# Refining a nanobody against a stress responsive A/B barrel domain

The target is a stress responsive A/B barrel domain. The site addressed by the nanobody combines a helical stretch with neighboring strands, presenting both nonpolar and charged side chains.

Target sequence: MIKHIVMWTLKEKAEGASKKENIAKMKAMLESLEDKIEEIKAFEVGVNYNDSKAAHDLLLYSEFEDKDALARYQVHPDHVKVAEFVRAVTEDRAVVDYQL

Starting nanobody: EVQLLESGGGEVQPGGSLRLSCAASGFTVSDYAMSWYRQAPGKQREWVSVILGNGITGYAESVKGRFTISRDNAKNTLYLQMSSLRAEDTAVYYCAKYPDEYDLWDIDYWGQGTLVTVKP

Here is the predicted structure of the unmutated complex.
Amino acid sequence: MIKHIVMWTLKEKAEGASKKENIAKMKAMLESLEDKIEEIKAFEVGVNYNDSKAAHDLLLYSEFEDKDALARYQVHPDHVKVAEFVRAVTEDRAVVDYQL
Amino acid sequence: EVQLLESGGGEVQPGGSLRLSCAASGFTVSDYAMSWYRQAPGKQREWVSVILGNGITGYAESVKGRFTISRDNAKNTLYLQMSSLRAEDTAVYYCAKYPDEYDLWDIDYWGQGTLVTVKP
């Protein structure tokens, strides 16, 4: 199993909306992928509740069978569409990909 | 010194074919994800196709089965073979480089674009 973990911080305002509005929209768009992309084995989107200096705003936890499944997820047209919105509303991104 | 130079655009009849080229310099195309985007007049730039560093490809639903993305590593060139062209394929086509071999989060560089016109 490949674990794909992503954390973002969002812009204060983007796409005609506030950070709070864009967090909600981004979460909904990410969650919509689970039913559309068969390669996804586990998928969880979390909104940060605890403000701190190191905190990010939103997290994706996801699992894939192997590296090729993760690659097929990345190129899936629904993922690309979501990634375009995510790019427009976020200012920073951190990723950890690992395998147990 | 990264450069992306598109070519191969032109006028074509409906049902026709074109092959677009994107000559890359300053990096090795097979080390990065590469994509084609297009922008029709008055519309947002939209994704068309991607090829990852490992050769896995993806396509927008509107072009799947008609367009083929490929690369020639010896020529350091990305291609888009377009067939069964329709009026709605009329757009400026751009190649794009990602900073990573399969992470499509950011786009580093865009080409200048090549115009494809499908005449009614």

Residues are numbered sequentially along each chain, not by an antibody scheme. Every structure and outcome here comes from computation rather than laboratory measurement.

## 1. Variant L104D

Q: Binder Leu104, in CDR3, hydrogen-bonds through its backbone to target Arg87. What happens with aspartate there?

A: Predicted binding is much weaker, so leucine stays. The variant cannot be placed reliably on the target, leaving no contacts to inspect. A short, charged side chain may unsettle this part of the loop.

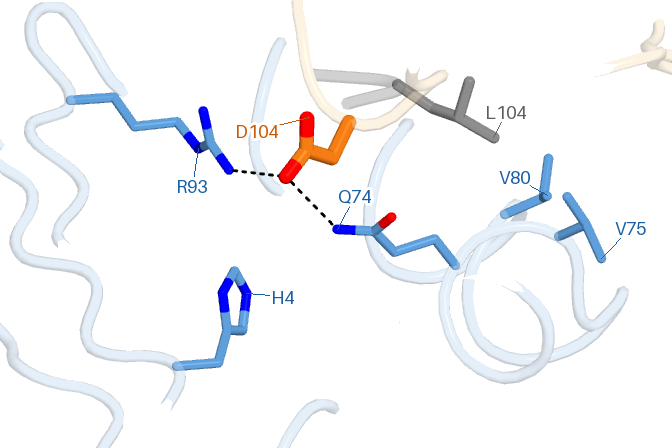
L104D, with the old side chain gray, the new one orange, and target residues including Gln74, Val80 and Arg93 blue. Each close-up shows one of several predicted models, with close polar atoms joined by dashes; some don't hold up in repeat predictions, and the text doesn't count them.

## 2. Variant G58K

Q: Binder Gly58, in CDR2, only grazes target Val75. How does lysine compare?

A: The replacement is computed to be highly unfavorable and is dropped. No dependable binding arrangement emerges. Glycine has no side chain, so one possibility is that lysine finds too little room.

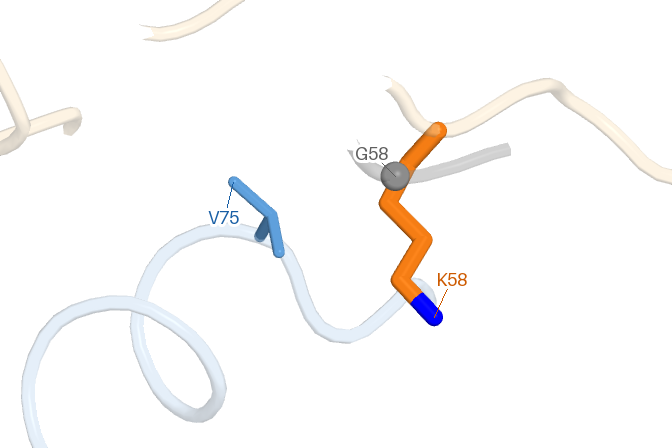
G58K beside target Val75.

## 3. Variant D103Y

Q: Binder Asp103, in CDR3, forms a salt bridge with target Arg93. What does tyrosine do in its place?

A: It is expected to enhance affinity, and this variant becomes the best design so far. Tyr103 lies against target His4, Gln74 and Val95 and hydrogen-bonds to target Asp97. Binder Asp106 takes over the salt bridge to target Arg93. The benefit probably comes from adding ring packing and a polar bond while still pairing that charge.

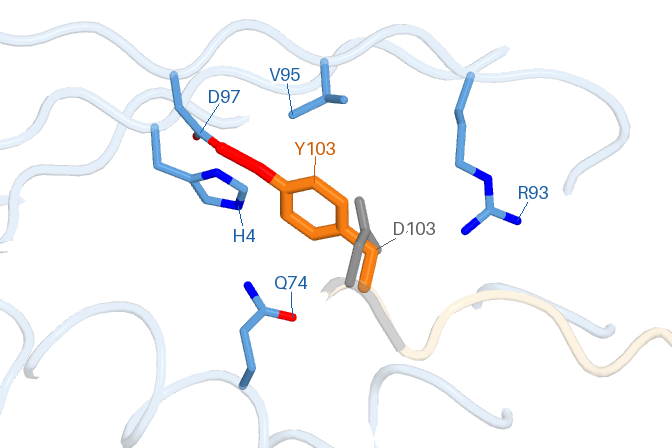
D103Y among target His4, Gln74, Arg93, Val95 and Asp97.

## 4. Variant W105Y

Q: Binder Trp105, in CDR3, rests on target Arg93 and Val95, and its backbone bonds to target Arg87. What follows from a smaller aromatic, tyrosine?

A: Predicted binding is about the same, and tryptophan is retained. Tyr105 hydrogen-bonds to target His4 and meets target Val6 and Arg93, while binder Tyr103 loses target Gln74. Gains and losses appear to cancel.

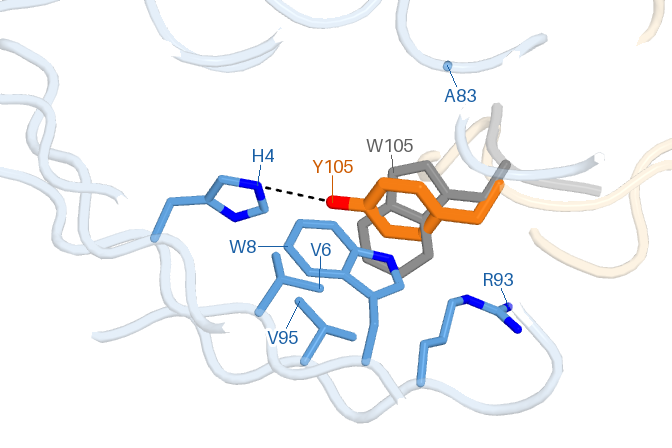
W105Y with target residues including His4, Val6, Arg93 and Val95.

## 5. Variant Y103E

Q: Binder Tyr103 contacts target His4, Gln74 and Val95 and bonds to target Asp97. How does glutamate fare here?

A: The modelled interface deteriorates, so tyrosine stays. Glu103 hydrogen-bonds to target Gln74 but brings its negative charge close to target Asp97. Binder Trp105 also loses its backbone bond to target Arg87. Repulsion and the missing ring are both likely costs.

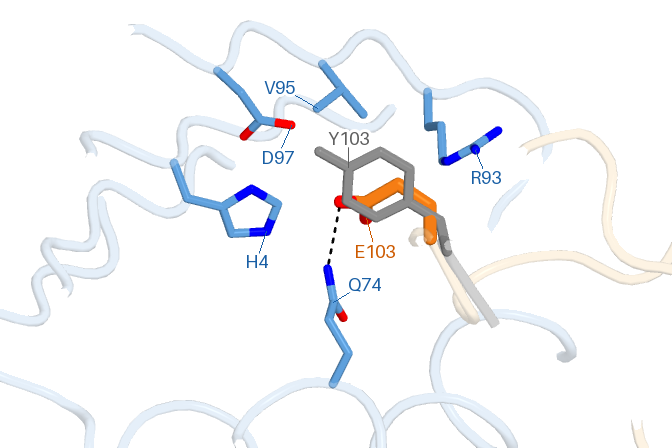
Y103E near target His4, Gln74, Arg93, Val95 and Asp97.

## 6. Variant I56H

Q: Binder Ile56, in CDR2, leans on target Val75. What is the effect of histidine?

A: The replacement is computed to be favorable and joins D103Y in the best design so far. His56 sits against target Ala71 instead. A flat, more polar ring may suit this part of the helix, although swapping one packing partner for another does not clearly explain the gain.

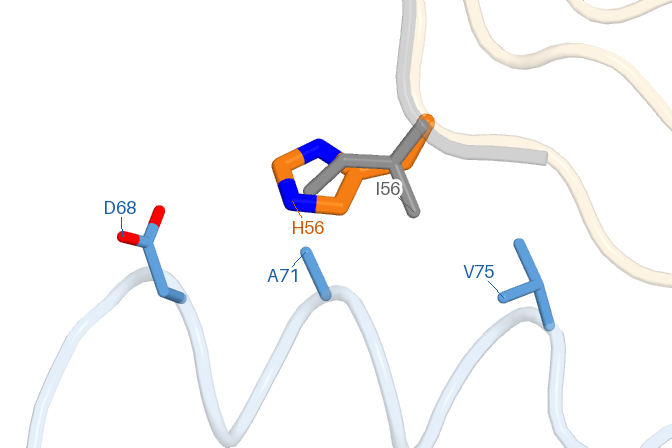
I56H alongside target Asp68, Ala71 and Val75.

## 7. Variant L52H

Q: Binder Leu52, also in CDR2, presses against target Val75. What does histidine do at this position?

A: This variant is expected to be a much weaker binder and is set aside. His52 touches target Ala71 and Val75. Binder His56 gains target Arg72 and Val75, and binder Tyr103 adds packing with target Asp97, but binder Tyr102 and Tyr103 both lose target Gln74. A polar ring may fit this nonpolar spot poorly and disturb CDR3, despite the added contacts.

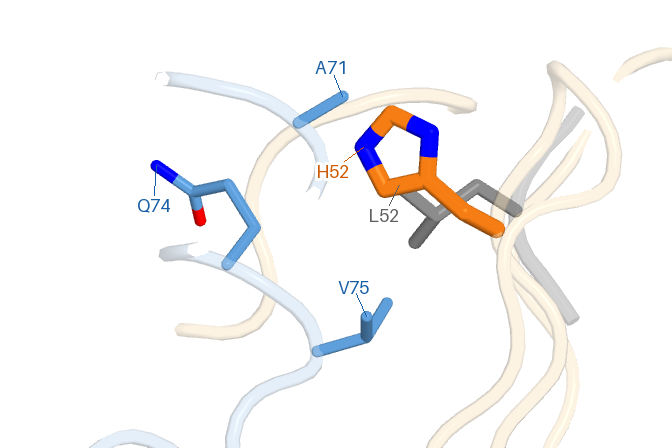
L52H with target Ala71, Gln74 and Val75.

## 8. Variant Y103A

Q: Binder Tyr103 reaches target His4, Gln74, Val95 and Asp97. What happens when it is trimmed to alanine?

A: The replacement is expected to reduce affinity and is not kept. Ala103 has no consistent target partner. Binder Tyr102 loses its contacts with target Leu70 and Ala71, though binder Leu52 picks up the latter. The Tyr103 ring seems to support its neighbor as well as making contacts of its own.

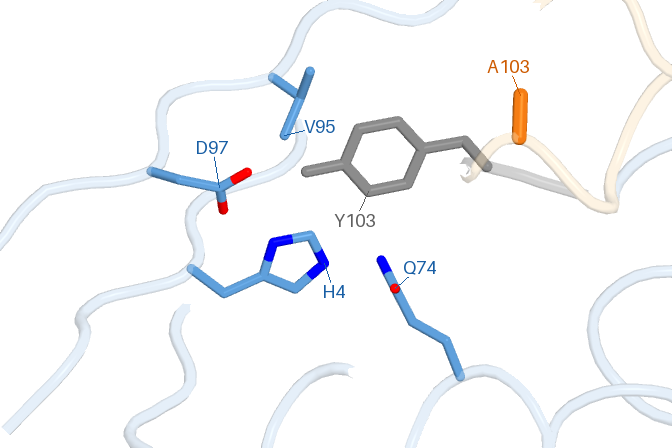
Y103A with target His4, Gln74, Val95 and Asp97.

## 9. Variant Y59W

Q: Binder Tyr59, in CDR2, just brushes target Pro77. How does tryptophan compare?

A: The modelled interface is essentially unchanged, and tyrosine remains. Trp59 makes only glancing contact with target Val75 and Pro77, suggesting that this side chain is too peripheral for a larger ring to matter.

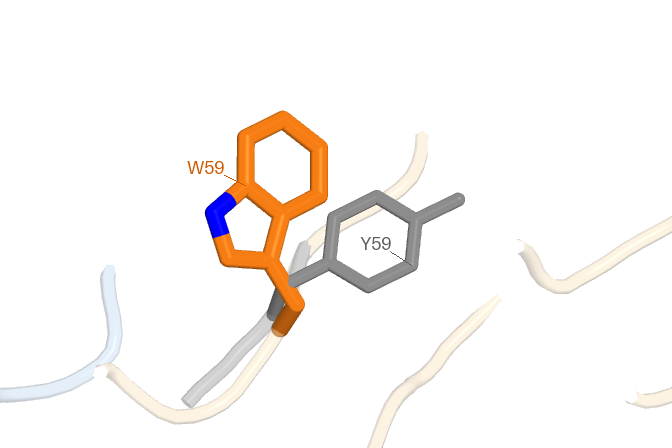
Y59W, with no target residue near enough to be drawn.

## 10. Variant L104W

Q: Binder Leu104 engages target Arg87 by a backbone hydrogen bond. What does tryptophan bring?

A: Predicted binding is far weaker, and the variant is discarded. Trp104 lies against target His79 and Arg93, and that backbone bond is gone. Binder Tyr103 gains hydrogen bonds to target His79 and the target Gln74 backbone, plus contact with target Val80, while binder Tyr102 lets go of target Leu70 and Ala71. The bulk probably rearranges the loop.

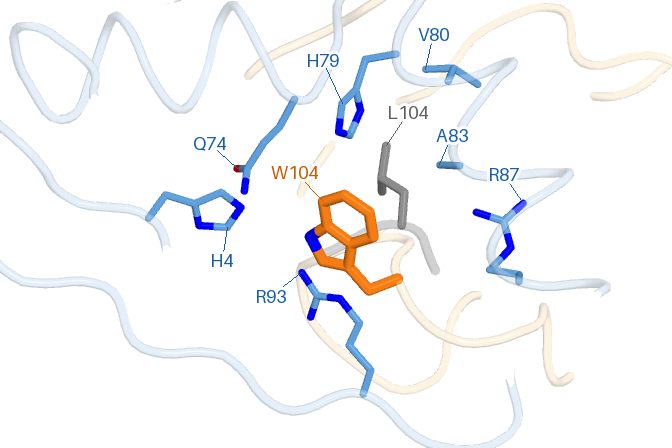
L104W among target residues including His79, Val80, Arg87 and Arg93.

## 11. Variant T57F

Q: Binder Thr57, in CDR2, has only marginal contact with target Val75. What happens with phenylalanine?

A: Expected affinity hardly moves, so threonine stays. Phe57 likewise only skims target Val75. Extra hydrophobic surface presumably offers little unless the target covers it.

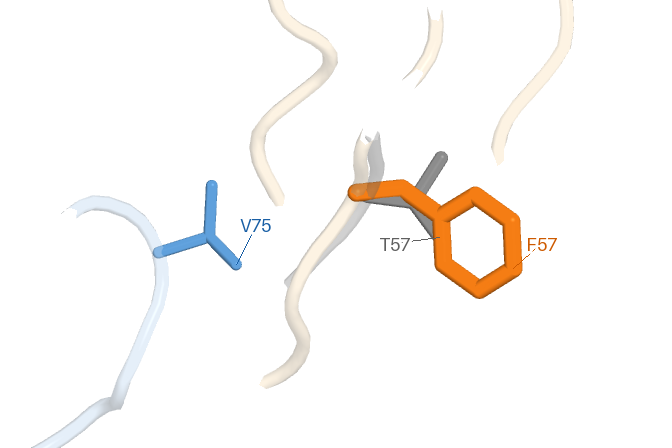
T57F next to target Val75.

## 12. Variant Y103H

Q: Binder Tyr103 nestles against target His4, Gln74 and Val95 and bonds to target Asp97. How does another ring, histidine, perform?

A: It is computed to be unfavorable, and tyrosine is retained. His103 keeps target Val95 and the bond to target Asp97, but not the other contacts. As with alanine, binder Tyr102 loses target Leu70 and Ala71 while binder Leu52 gains the latter. The hydrogen bond apparently needs tyrosine's broader packing alongside it.

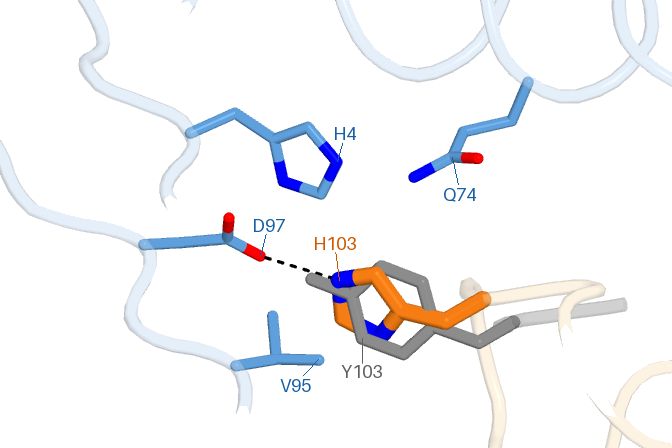
Y103H with target His4, Gln74, Val95 and Asp97.

## 13. Variant P99E

Q: Binder Pro99, in CDR3, makes no lasting contact with the target. What is the effect of glutamate?

A: Predicted binding is stronger, and the best design so far becomes I56H+P99E+D103Y. Glu99 has no regular target partner either, so the contacts do not explain the result. A freer backbone or longer-range attraction to target Arg93 is possible, but both are conjecture.

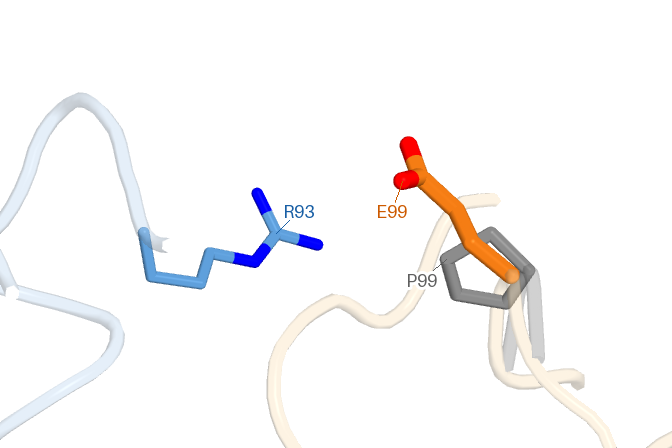
P99E shown with target Arg93.

## 14. Variant Y102V

Q: Binder Tyr102, in CDR3, covers target Leu70, Ala71 and Gln74 and hydrogen-bonds to the backbone of that alanine. How does valine fare?

A: The variant is expected to be a weaker binder, so tyrosine stays. Val102 touches only target Gln74, although binder Leu52 gains target Ala71. Valine has no hydroxyl for the hydrogen bond and is probably too short to span this helical surface.

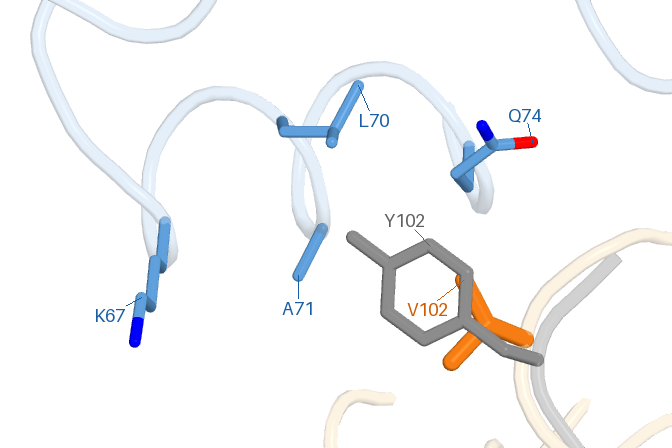
Y102V beside target Lys67, Leu70, Ala71 and Gln74.

## 15. Variant L104R

Q: The backbone of binder Leu104 bonds to target Arg87. What follows when the leucine becomes arginine?

A: The modelled interface deteriorates sharply, and leucine is kept. Arg104 meets target Val80, but both it and binder framework residue Tyr37 are left without their hydrogen bonds to target Arg87. With acidic, bulky and basic replacements all faring badly, a medium-sized nonpolar side chain seems important for seating the loop.

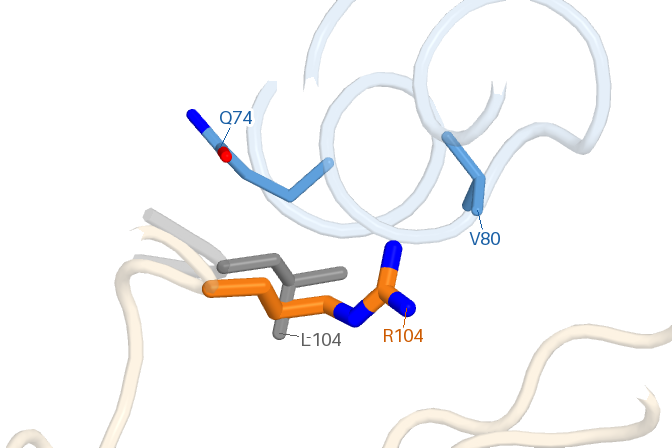
L104R near target Gln74 and Val80.

## 16. Variant W105Y

Q: Binder Trp105 still contacts target Arg93 and Val95, with a backbone bond to target Arg87. What does tyrosine do now that I56H+P99E is present?

A: It is again computed to be roughly neutral and is not adopted. This time Tyr105 keeps the backbone bond and the contact with target Arg93, while binder Tyr37 loses its bond to target Arg87. Either aromatic ring appears adequate against target Arg93.

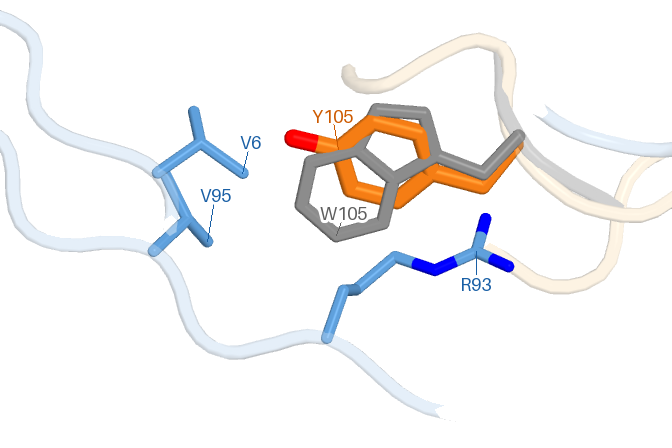
W105Y with target Val6, Arg93 and Val95.

## 17. Variant G58M

Q: Binder Gly58 lies just within reach of target Val75. What happens with methionine, which is flexible and uncharged?

A: The replacement is expected to reduce affinity greatly, so glycine stays. The nanobody shifts on the target, with Met58 against target Ala71. Binder Trp47 gains target Val75 and binder Leu104 gains target Gln74, but binder Tyr37 loses its hold on target Glu84 and Arg87. Together with the lysine result, this suggests that the original arrangement cannot accommodate a long side chain here.

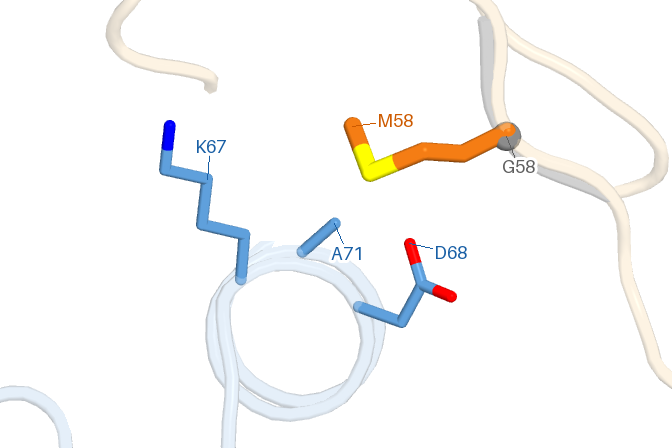
G58M near target Lys67, Asp68 and Ala71, with the old binder overlaid on the new pose.

## 18. Variant I107Y

Q: Binder Ile107, in CDR3, rests against target Arg87. How does tyrosine compare?

A: Predicted binding is weaker, and isoleucine remains. Tyr107 still contacts target Arg87, but binder Tyr37 no longer hydrogen-bonds to that arginine. The larger ring may nudge the two out of alignment.

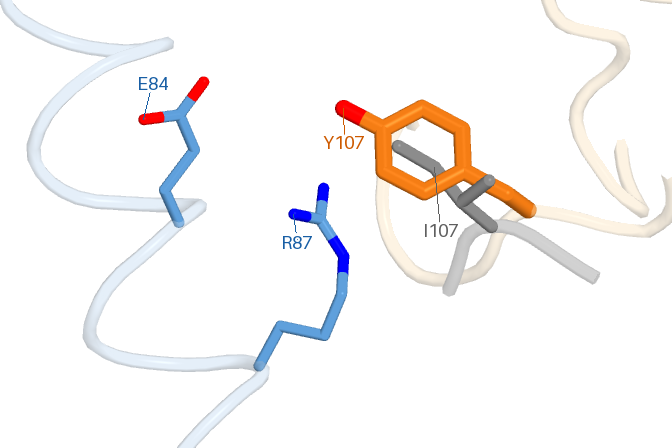
I107Y beside target Glu84 and Arg87.

## The resulting design

The best design overall is I56H+P99E+D103Y, which is expected to be a much stronger binder than the starting nanobody.

Final sequence: EVQLLESGGGEVQPGGSLRLSCAASGFTVSDYAMSWYRQAPGKQREWVSVILGNGHTGYAESVKGRFTISRDNAKNTLYLQMSSLRAEDTAVYYCAKYEDEYYLWDIDYWGQGTLVTVKP

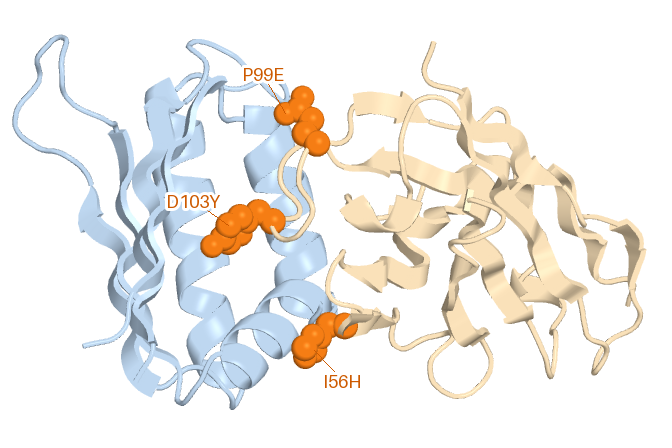
The whole final complex, with the target pale blue, the binder pale orange, and side chains that differ from the start as orange spheres.

## What this target wants from a binder

The predictions favor an aromatic CDR3 that bridges helix and strands. Binder Tyr102 covers target Leu70, Ala71 and Gln74, while binder Tyr103 combines broad packing with a hydrogen bond to target Asp97. Binder position 105 accepts tryptophan or tyrosine against target Arg93, whose charge pairs with binder Asp106. Near target Arg87, the preferred binder residues are the aliphatic Leu104 and Ile107.

Along the helices, binder Val50 and Leu52 give target Val75 nonpolar partners. In the framework, binder Trp47 meets target Pro77 and Val80, and binder Tyr37 bonds to target Glu84 and Arg87, though neither is varied here. Binder His56 and Glu99 are favored for less certain reasons, and larger rings at binder positions 57 and 59 make little difference.

Above all, the predictions argue against long side chains at binder position 58, charge or bulk at 104, and histidine at 52. Smaller but clear costs come with acidic or shorter residues at binder position 103, valine at 102 and tyrosine at 107.